# A nanobody against the UPF0235 protein DRP63_05390

The target, UPF0235 protein DRP63_05390 from a Planctomycetota bacterium: MVEIERTSDGAAIVPLLVRAGSRKTRVVGEKNGRLLVEVREKAEGERANNALIRLLAKTFRLPEDGVRIVNGLHSKRKRVLIRLAPTSVAEMLTDLIGQRE

The starting binder, a nanobody of 118 residues: QVQLQESGGGLVQAGGSLRLSCAASGTSVSRLTTGWYRQAPGKERELVAGIYPDGSTKYADSVKSRFTISRDNAKNTVYLQMNSLKPEDTAVYYCAAIRDTGIIRIYWGQGTQVTVSS

A model of the two together, with the target as the first chain:
């Protein structure tokens, strides 16, 4: 189960678990209350974080400045701001979460 | 703790009907955005039908006029009535719900198989 928080200005905060250095860059599903995301880039410098931002912006059909890591820049456990209504984010995630992989 | 349990799947001939049930516990279905999703082998999961807390509904184009989503608050259950079933409706059907209490939580059932034979 993924918990999505609201910001005071109406954006969504999504808790993530990020696997860097994976074979694919993709949204995988849910693990331990977090959105599980894989990126091909290694967890070195800003490359994995930039790949994560690009993936999420594409997934939610936003420009890259609509996605920001607000917590966990150097951790596999991150909190990411998505500049969409939290209910819209939840509906879009229901289409993504539940694929068996 | 919200739990969702699907039932009503099975094998049916083309042109037949089934009714799927999604029984909720731990909250009232009247407070949930509830959706039915399906996933056929080798395909991505797709929304079939949804019902919002205010009772408004939405449907995928492929099932419009054949499927009806409804809610029974007394039984705390959301239904998907599926009529005029076609072989391409064969899939695992999942119930999902979104609960909004200031924090948004997403819940899934385990799925129920629907198989439509020609």
């Amino acid at each position: 189960m993924v918990e999505i928080e609201r910001t005071s200005d109406g954006a969504a905060i999504v808790p993530l678990l990020v696997r860097a250095g994976s074979r694919k860059t993709r949204v995988v599903g849910e693990k331990n209350g977090r959105l599980l995301v894989e990126v091909r880039e290694k967890a070195e410098g800003e490359r994995a974080n930039n790949a994560l931002i690009r993936l999420l912006a594409k997934t939610f059909r936003l420009p890259e400045d609509g996605v920001r890591i607000v917590n966990g820049l150097h951790s596999k456990r991150k909190r990411v701001l998505i500049r969409l209504a939290p209910t819209s984010v939840a509906e879009m995630l229901t289409d993504l979460i539940g694929q068996r992989e | 703790q919200v739990q969702l349990q699907e039932s009503g799947g099975g094998l049916v001939q083309a042109g037949g009907s089934l009714r799927l049930s999604c029984a909720a516990s731990g909250t009232s279905v009247s407070r949930l955005t509830t959706g039915w999703y399906r996933q056929a082998p080798g395909k991505e999961r797709e929304l079939v039908a949804g019902i919002y807390p205010d009772g408004s509904t939405k449907y995928a184009d492929s099932v419009k006029s054949r499927f009806t989503i409804s809610r029974d608050n007394a039984k705390n259950t959301v239904y998907l009535q599926m009529n005029s079933l076609k072989p391409e409706d064969t899939a695992v059907y999942y119930c999902a719900a979104i609960r909004d209490t200031g924090i948004i939580r997403i819940y899934w059932g385990q799925g129920t198989q629907v198989t439509v034979s020609s």

The site combined the target's N-terminal stretch, Met1 to Arg6, with a helix running from Pro86 to Ile97 and the loop just beyond it. The nanobody's CDR3 loop touched both parts. Its CDR2 residues Tyr52 and Lys58 met the target's Glu91, while framework residues Tyr37, Arg45 and Trp108 lay near the helix's far end. Numbering is sequential along each chain and follows no antibody scheme.

All structures and binding changes described here were computed, and none was observed experimentally. Each mutant was built from the running best and compared with it.

## CDR3 between the N-terminus and the helix

The first mutant, p.Ile106Gln, came out behind the starting design in the prediction. The binder's Ile106, in CDR3, had rested against Ala90 and Thr94 on the target helix. With glutamine, the complex could not be modelled reliably. A longer, flexible amide may have fitted this patch less well than a branched side chain.

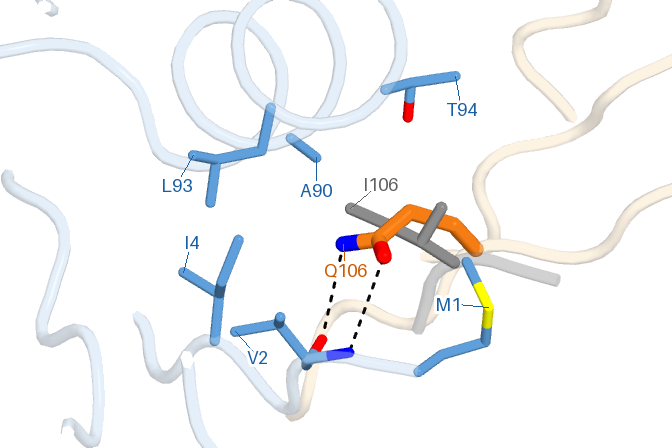
The p.Ile106Gln change near target Ala90 and Thr94, with the old side chain gray, the new one orange and target residues blue. Throughout, dashed lines are the polar contacts of just the one model drawn; some don't hold up in repeat predictions, and the text doesn't count them.

With p.Ile104Thr, the design came out ahead in the prediction and became the running best. This CDR3 position kept its backbone hydrogen bond to the target's Ile4 and its packing against Pro86 and Thr87. Threonine also packed against target Ile4, and the binder's Asp100 gained contact with target Thr87. Threonine is smaller than isoleucine but shares its branched beta carbon, so it may have let the loop settle closer while preserving an extended backbone.

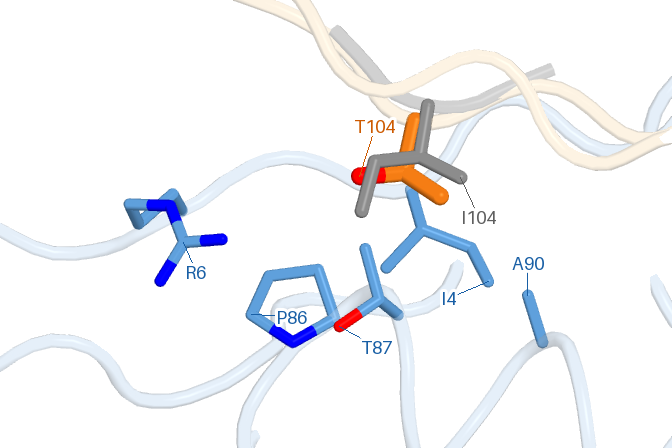
The p.Ile104Thr change beside target Ile4, Pro86 and Thr87.

Next door, p.Arg105Lys came out about level with the running best in the prediction and was not kept. Lysine preserved the salt bridge and packing with the target's Glu3 but gave up arginine's contact with Met1. The positive charge apparently mattered more than that extra packing.

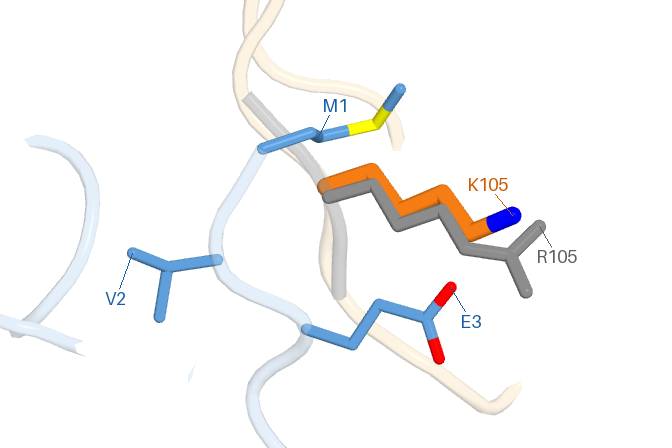
The p.Arg105Lys change beside target Met1 and Glu3.

Combining p.Thr104Phe with p.Arg105Asp left the mutant far behind in the prediction. No dependable structure emerged. Phenylalanine brought a large ring to where threonine had fitted among target Ile4, Pro86 and Thr87, and aspartate put a negative charge where arginine had paired with target Glu3. Crowding, repulsion or both could have been responsible.

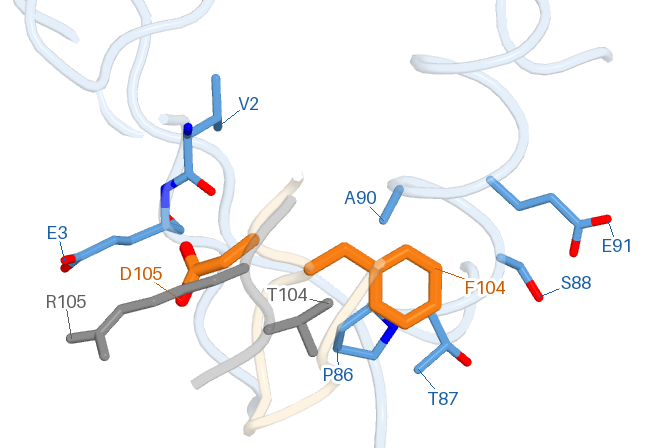
The p.Thr104Phe and p.Arg105Asp changes laid onto the earlier design's pose, near target Glu3, Pro86 and Thr87.

## The helix face around target Ala90 and Glu91

The pair p.Lys58Arg and p.Ile98Pro came out far behind in the prediction. In the running best, the binder's Lys58 formed salt bridges with target Glu91 and Asp95, and its Ile98, early in CDR3, packed against target Ala90 and Glu91. The mutant's position on the target was uncertain. Arginine kept the charge, whereas proline shortened a hydrophobic side chain and restricted the backbone. That made proline the likelier cause, though the two were not separated.

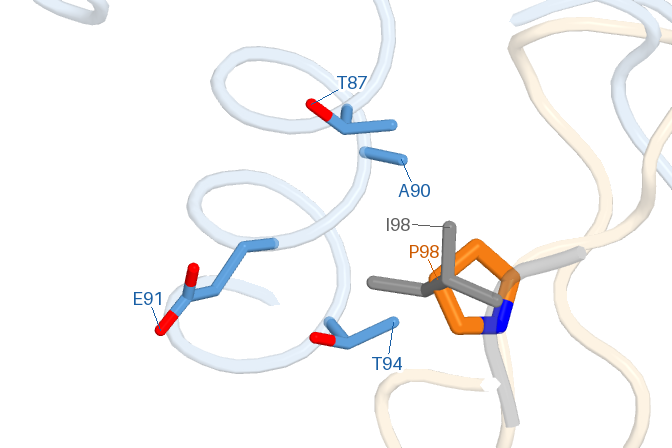
The p.Ile98Pro change laid onto the earlier design's pose, near target Ala90 and Glu91.

On its own, p.Ile106Trp put the design far behind in the prediction. Isoleucine's packing on target Ala90 and Thr94 gave way to no trustworthy arrangement. Tryptophan offers plenty of hydrophobic surface, but its rigid double ring probably needed more room than the helix allowed.

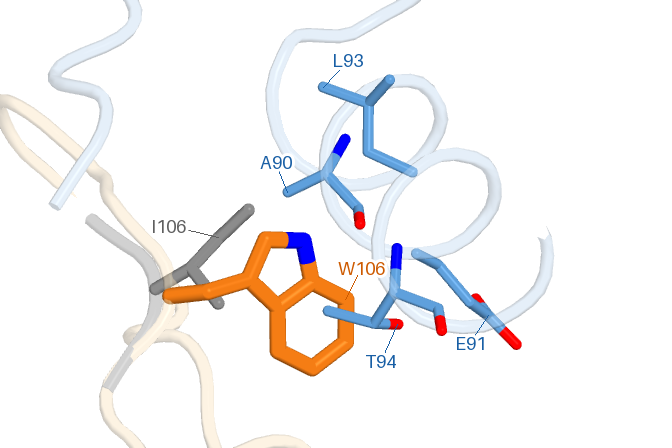
The p.Ile106Trp change laid onto the earlier design's pose, near target Ala90 and Thr94.

## Binder position 104 and the surrounding loops

A mutant carrying p.Thr104Ala and p.Tyr107Asp fell far behind in the prediction. The complex was too uncertain to read new contacts from. Alanine removed the branch that had packed against target Ile4, Pro86 and Thr87, while aspartate replaced a CDR3 ring that had lain against target Met1. Either could have cost useful packing.

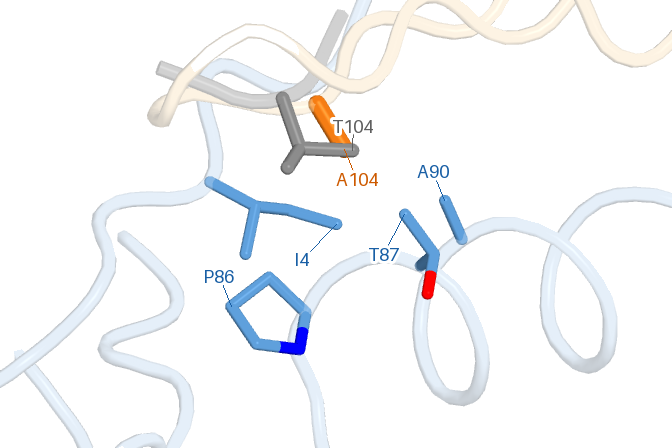
The p.Thr104Ala change near target Ile4, Pro86 and Thr87.

Together, p.Thr34Val and p.Thr104Val came out ahead in the prediction, and both entered the running best. Binder position 34, in CDR1, had no lasting target contact before or after. Val104 kept the backbone hydrogen bond to target Ile4 and the packing on Pro86 and Thr87, although its packing on Ile4 lapsed. Valine is shaped like threonine with a methyl in place of the hydroxyl, which may have suited the nonpolar proline ring. The gain could not be assigned to either change alone.

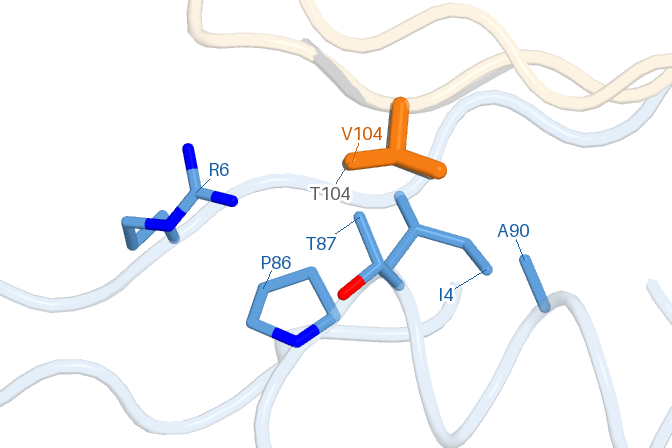
The p.Thr104Val change beside target Ile4, Pro86 and Thr87.

The prediction put the mutant with p.Thr33Ile and p.Thr101Asp ahead, and it became the running best. Neither threonine had held a steady contact with the target. Afterwards Ile33, in CDR1, only grazed target Glu91, and Asp101, in CDR3, still had no regular partner. The contacts did not explain this gain.

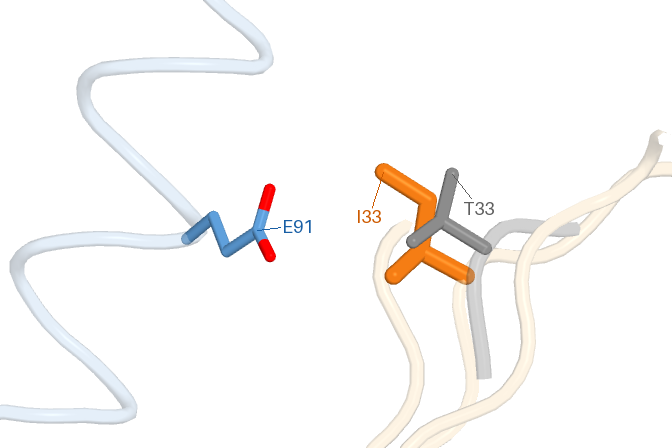
The p.Thr33Ile change near target Glu91.

## The CDR3 turn at target Arg6

With p.Asp100Glu and p.Ile103Pro, the design came out far behind in the prediction. The binder's Asp100 had formed a salt bridge with target Arg6; glutamate made a hydrogen bond involving the backbone instead, while still touching target Thr87. Pro103 packed on target Glu3 as isoleucine had. Elsewhere, binder Gly102 lost its hydrogen bond to Arg6, and binder Lys58 its salt bridge with target Glu91. New packing of binder Glu44 on target Gln99 and binder Val104 on target Ile4 did not compensate. The longer acid, the stiffer backbone or both may have shifted the loop.

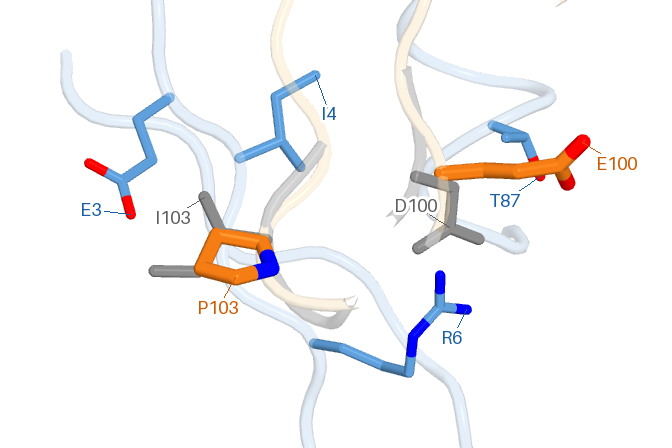
The p.Asp100Glu and p.Ile103Pro changes near target Glu3, Arg6 and Thr87.

The single change p.Gly102Glu came out behind in the prediction. Glycine's backbone had hydrogen-bonded to target Arg6, whereas glutamate merely brushed Ile4, Glu5 and Arg6. The binder's Ile98 and Ile103 gained packing on target Thr87 and Glu5, respectively. An acid near an arginine looks attractive, but no salt bridge formed, and the turn may have needed backbone angles that glycine adopts most easily.

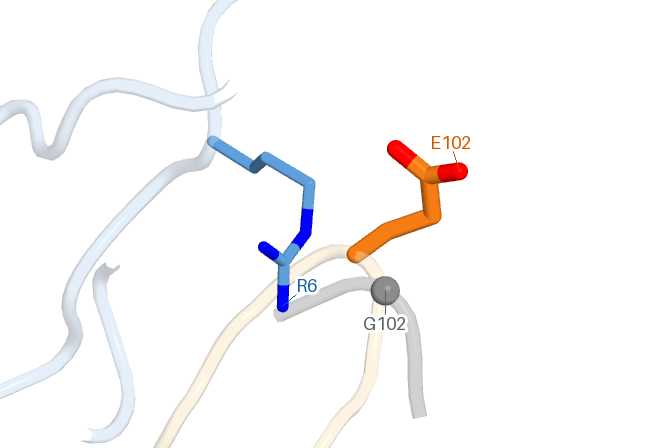
The p.Gly102Glu change near target Arg6.

## Side chains along the target helix

For p.Ile98Thr, the prediction placed the design far behind. Isoleucine had covered target Ala90 and Glu91, and with threonine no reliable complex was found. The branch remained, but the side chain was shorter and more polar, suggesting that this position needed isoleucine's hydrophobic reach. The same substitution had helped at position 104, so its value depended on the surroundings.

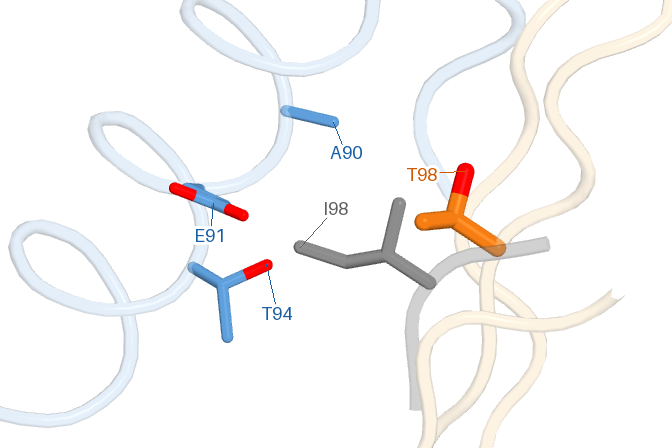
The p.Ile98Thr change near target Ala90 and Glu91.

Far behind in the prediction was also where p.Val104Tyr landed. Valine had packed on target Pro86 and Thr87 while its backbone bonded to Ile4; tyrosine yielded no credible placement. Made alone, this change supported the inference that an aromatic ring was too large for the space between target strand and helix.

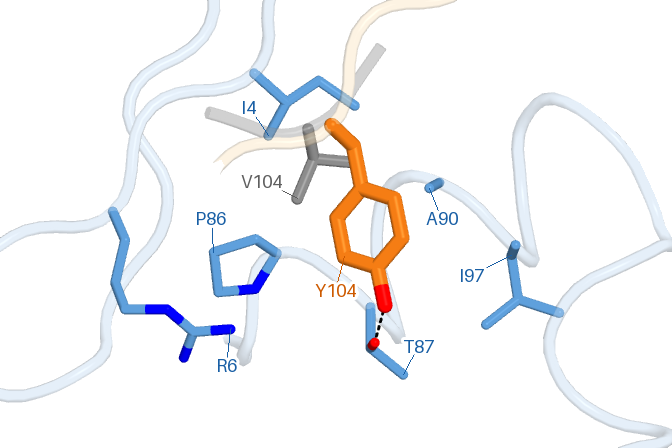
The p.Val104Tyr change near target Ile4, Pro86 and Thr87.

The mutant combining p.Tyr52Lys and p.Ile106Asn came out behind in the prediction. The binder's Tyr52 had both hydrogen-bonded to and packed against target Glu91, which lysine hardly reached despite its opposite charge. Asn106 exchanged isoleucine's packing on target Ala90 and Thr94 for a hydrogen bond to Thr94, and binder Tyr37 lost its own bond to that threonine. Both positions gave up packing, so either could have contributed.

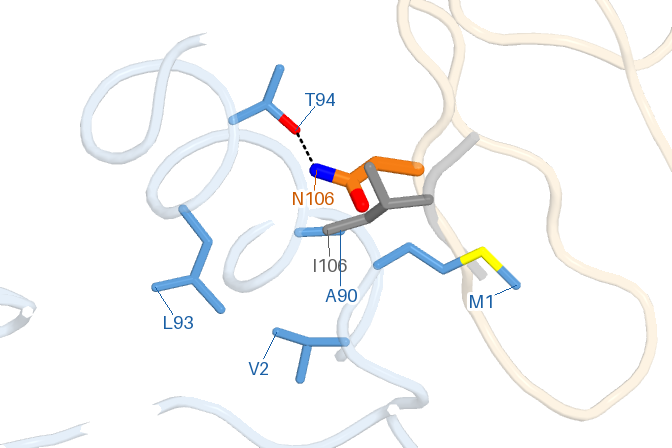
The p.Ile106Asn change near target Ala90 and Thr94.

Pairing p.Ile98Thr with p.Ile103Leu sent the design far behind in the prediction. The two isoleucines had packed on target Ala90 and Glu91 and on target Glu3, respectively, and the mutant could not be placed with confidence. Since p.Ile98Thr had been similarly costly alone, the result said little about leucine at 103.

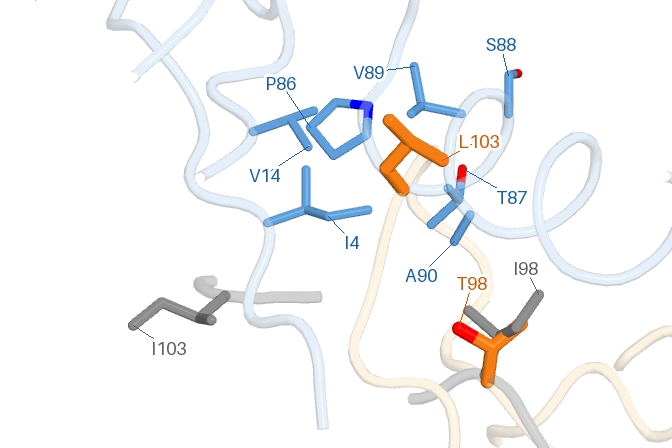
The p.Ile103Leu and p.Ile98Thr changes laid onto the earlier design's pose, near target Ile4, Pro86, Thr87 and Ala90.

In CDR2, p.Tyr52Asn came out behind in the prediction. Asparagine made only faint contact with target Glu91, in place of tyrosine's hydrogen bond and packing, and binder Lys58 lost its salt bridge to the same glutamate. Tyrosine's rigid ring and distant hydroxyl may have held Glu91 in a way that neither a short amide nor a flexible lysine could.

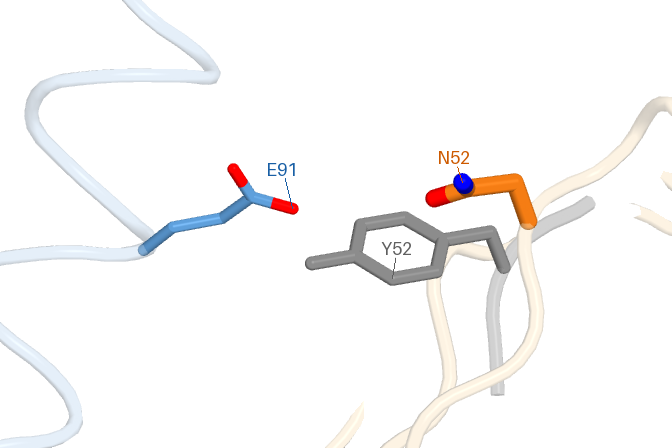
The p.Tyr52Asn change near target Glu91.

The prediction left the combination of p.Val104Trp and p.Ile106Tyr far behind. The original side chains had lain against the target helix, Val104 at Pro86 and Thr87 and Ile106 at Ala90 and Thr94. With both aromatic, no convincing complex formed in the model. This agreed with the crowding inferred from single aromatic changes at each position.

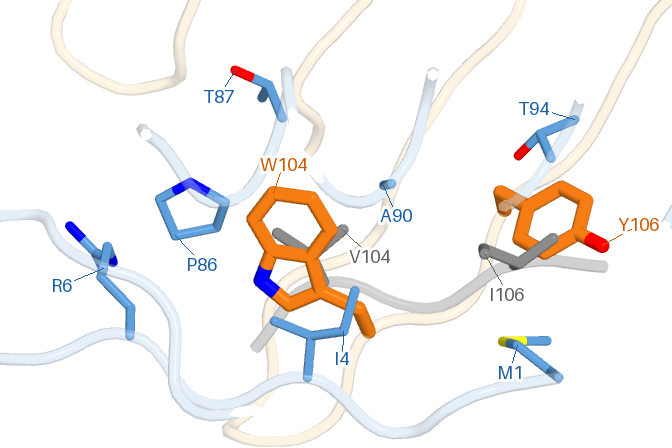
The p.Val104Trp and p.Ile106Tyr changes near target Ile4, Pro86, Thr87, Ala90 and Thr94.

## CDR3 at target Arg6 and Thr94

With p.Gly102Ala, the mutant came out behind in the prediction. As with glutamate, the backbone hydrogen bond to target Arg6 gave way to glancing contact with Ile4, Glu5 and Arg6, and binder Ile98 gained packing on target Thr87. Alanine adds only an uncharged methyl, so the likely difficulty in both mutants was having a side chain there at all.

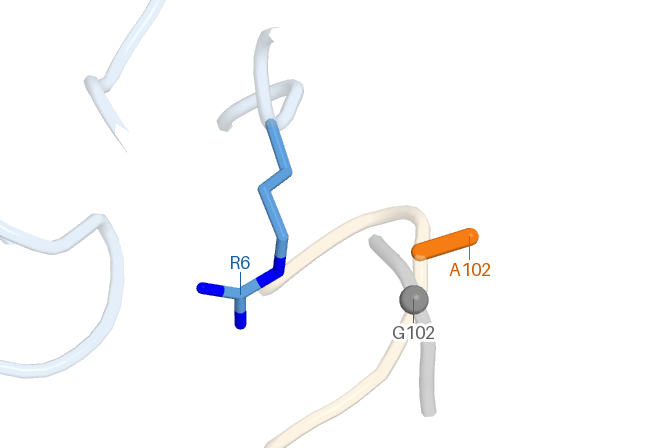
The p.Gly102Ala change near target Arg6.

The change p.Ile106Thr came out ahead in the prediction and was carried forward. Threonine gave up isoleucine's contact with target Ala90 but kept packing on Thr94 and added a hydrogen bond to it, while binder Tyr37 lost its bond to that residue. Asparagine had made a similar bond without the packing. Threonine's compact, branched shape probably allowed both, where glutamine and the aromatic rings fitted poorly.

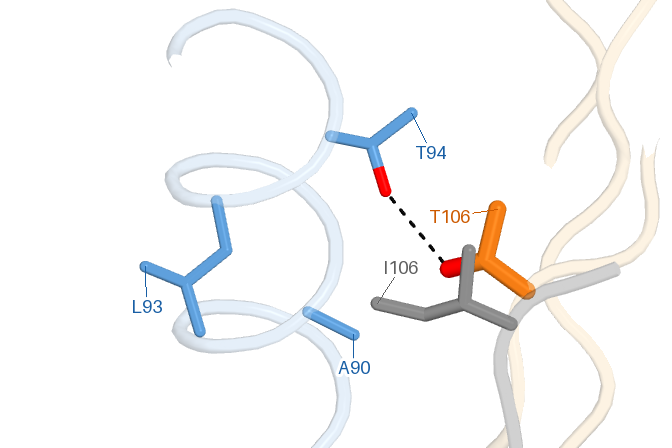
The p.Ile106Thr change beside target Ala90 and Thr94.

## What this target wants from a binder

The best design overall carried p.Thr33Ile, p.Thr34Val, p.Thr101Asp, p.Ile104Val and p.Ile106Thr. It came out far ahead of the start in the prediction, with a confidently modelled interface.

Its sequence: QVQLQESGGGLVQAGGSLRLSCAASGTSVSRLIVGWYRQAPGKERELVAGIYPDGSTKYADSVKSRFTISRDNAKNTVYLQMNSLKPEDTAVYYCAAIRDDGIVRTYWGQGTQVTVSS

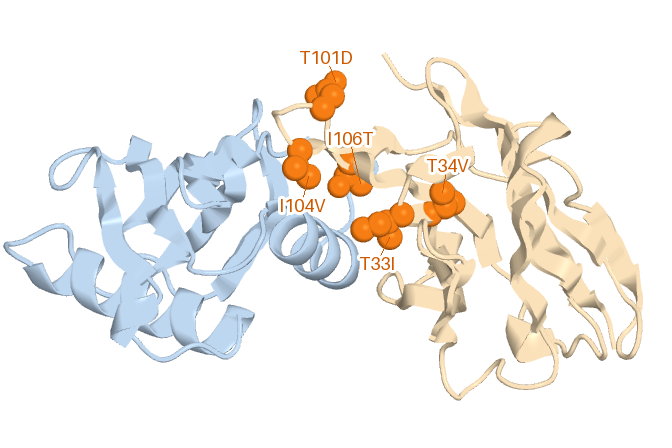
The whole final complex, with the target pale blue, the binder pale orange and the side chains that differ from the start as orange spheres.

The predictions favored a CDR3 fitted closely between the target's N-terminal stretch and helix. Binder position 104 did best with a small branched side chain, valine or threonine, packing on target Pro86 and Thr87 while its backbone bonded to Ile4. Position 106 favored threonine against target Thr94, whereas position 98 favored the hydrophobic reach of isoleucine over target Ala90 and Glu91.

Around this core, the predictions favored keeping the binder's Asp100 and Gly102 at target Arg6, arginine or lysine at 105 opposite target Glu3, and Tyr52 at target Glu91. Binder Lys58 paired with target Glu91 and Asp95, although it was never changed alone. Framework residues Tyr37, Arg45 and Trp108 met the helix around target Thr94 but went untested, and the retained changes at binder positions 33, 34 and 101 had no clear role in contact.

The predictions argued against aromatic rings at binder positions 104 and 106, glutamine at 106, threonine at 98, and replacing Gly102 or Tyr52. Prolines in CDR3 and acids at 105 or 107 also warranted caution, though they appeared only alongside other changes.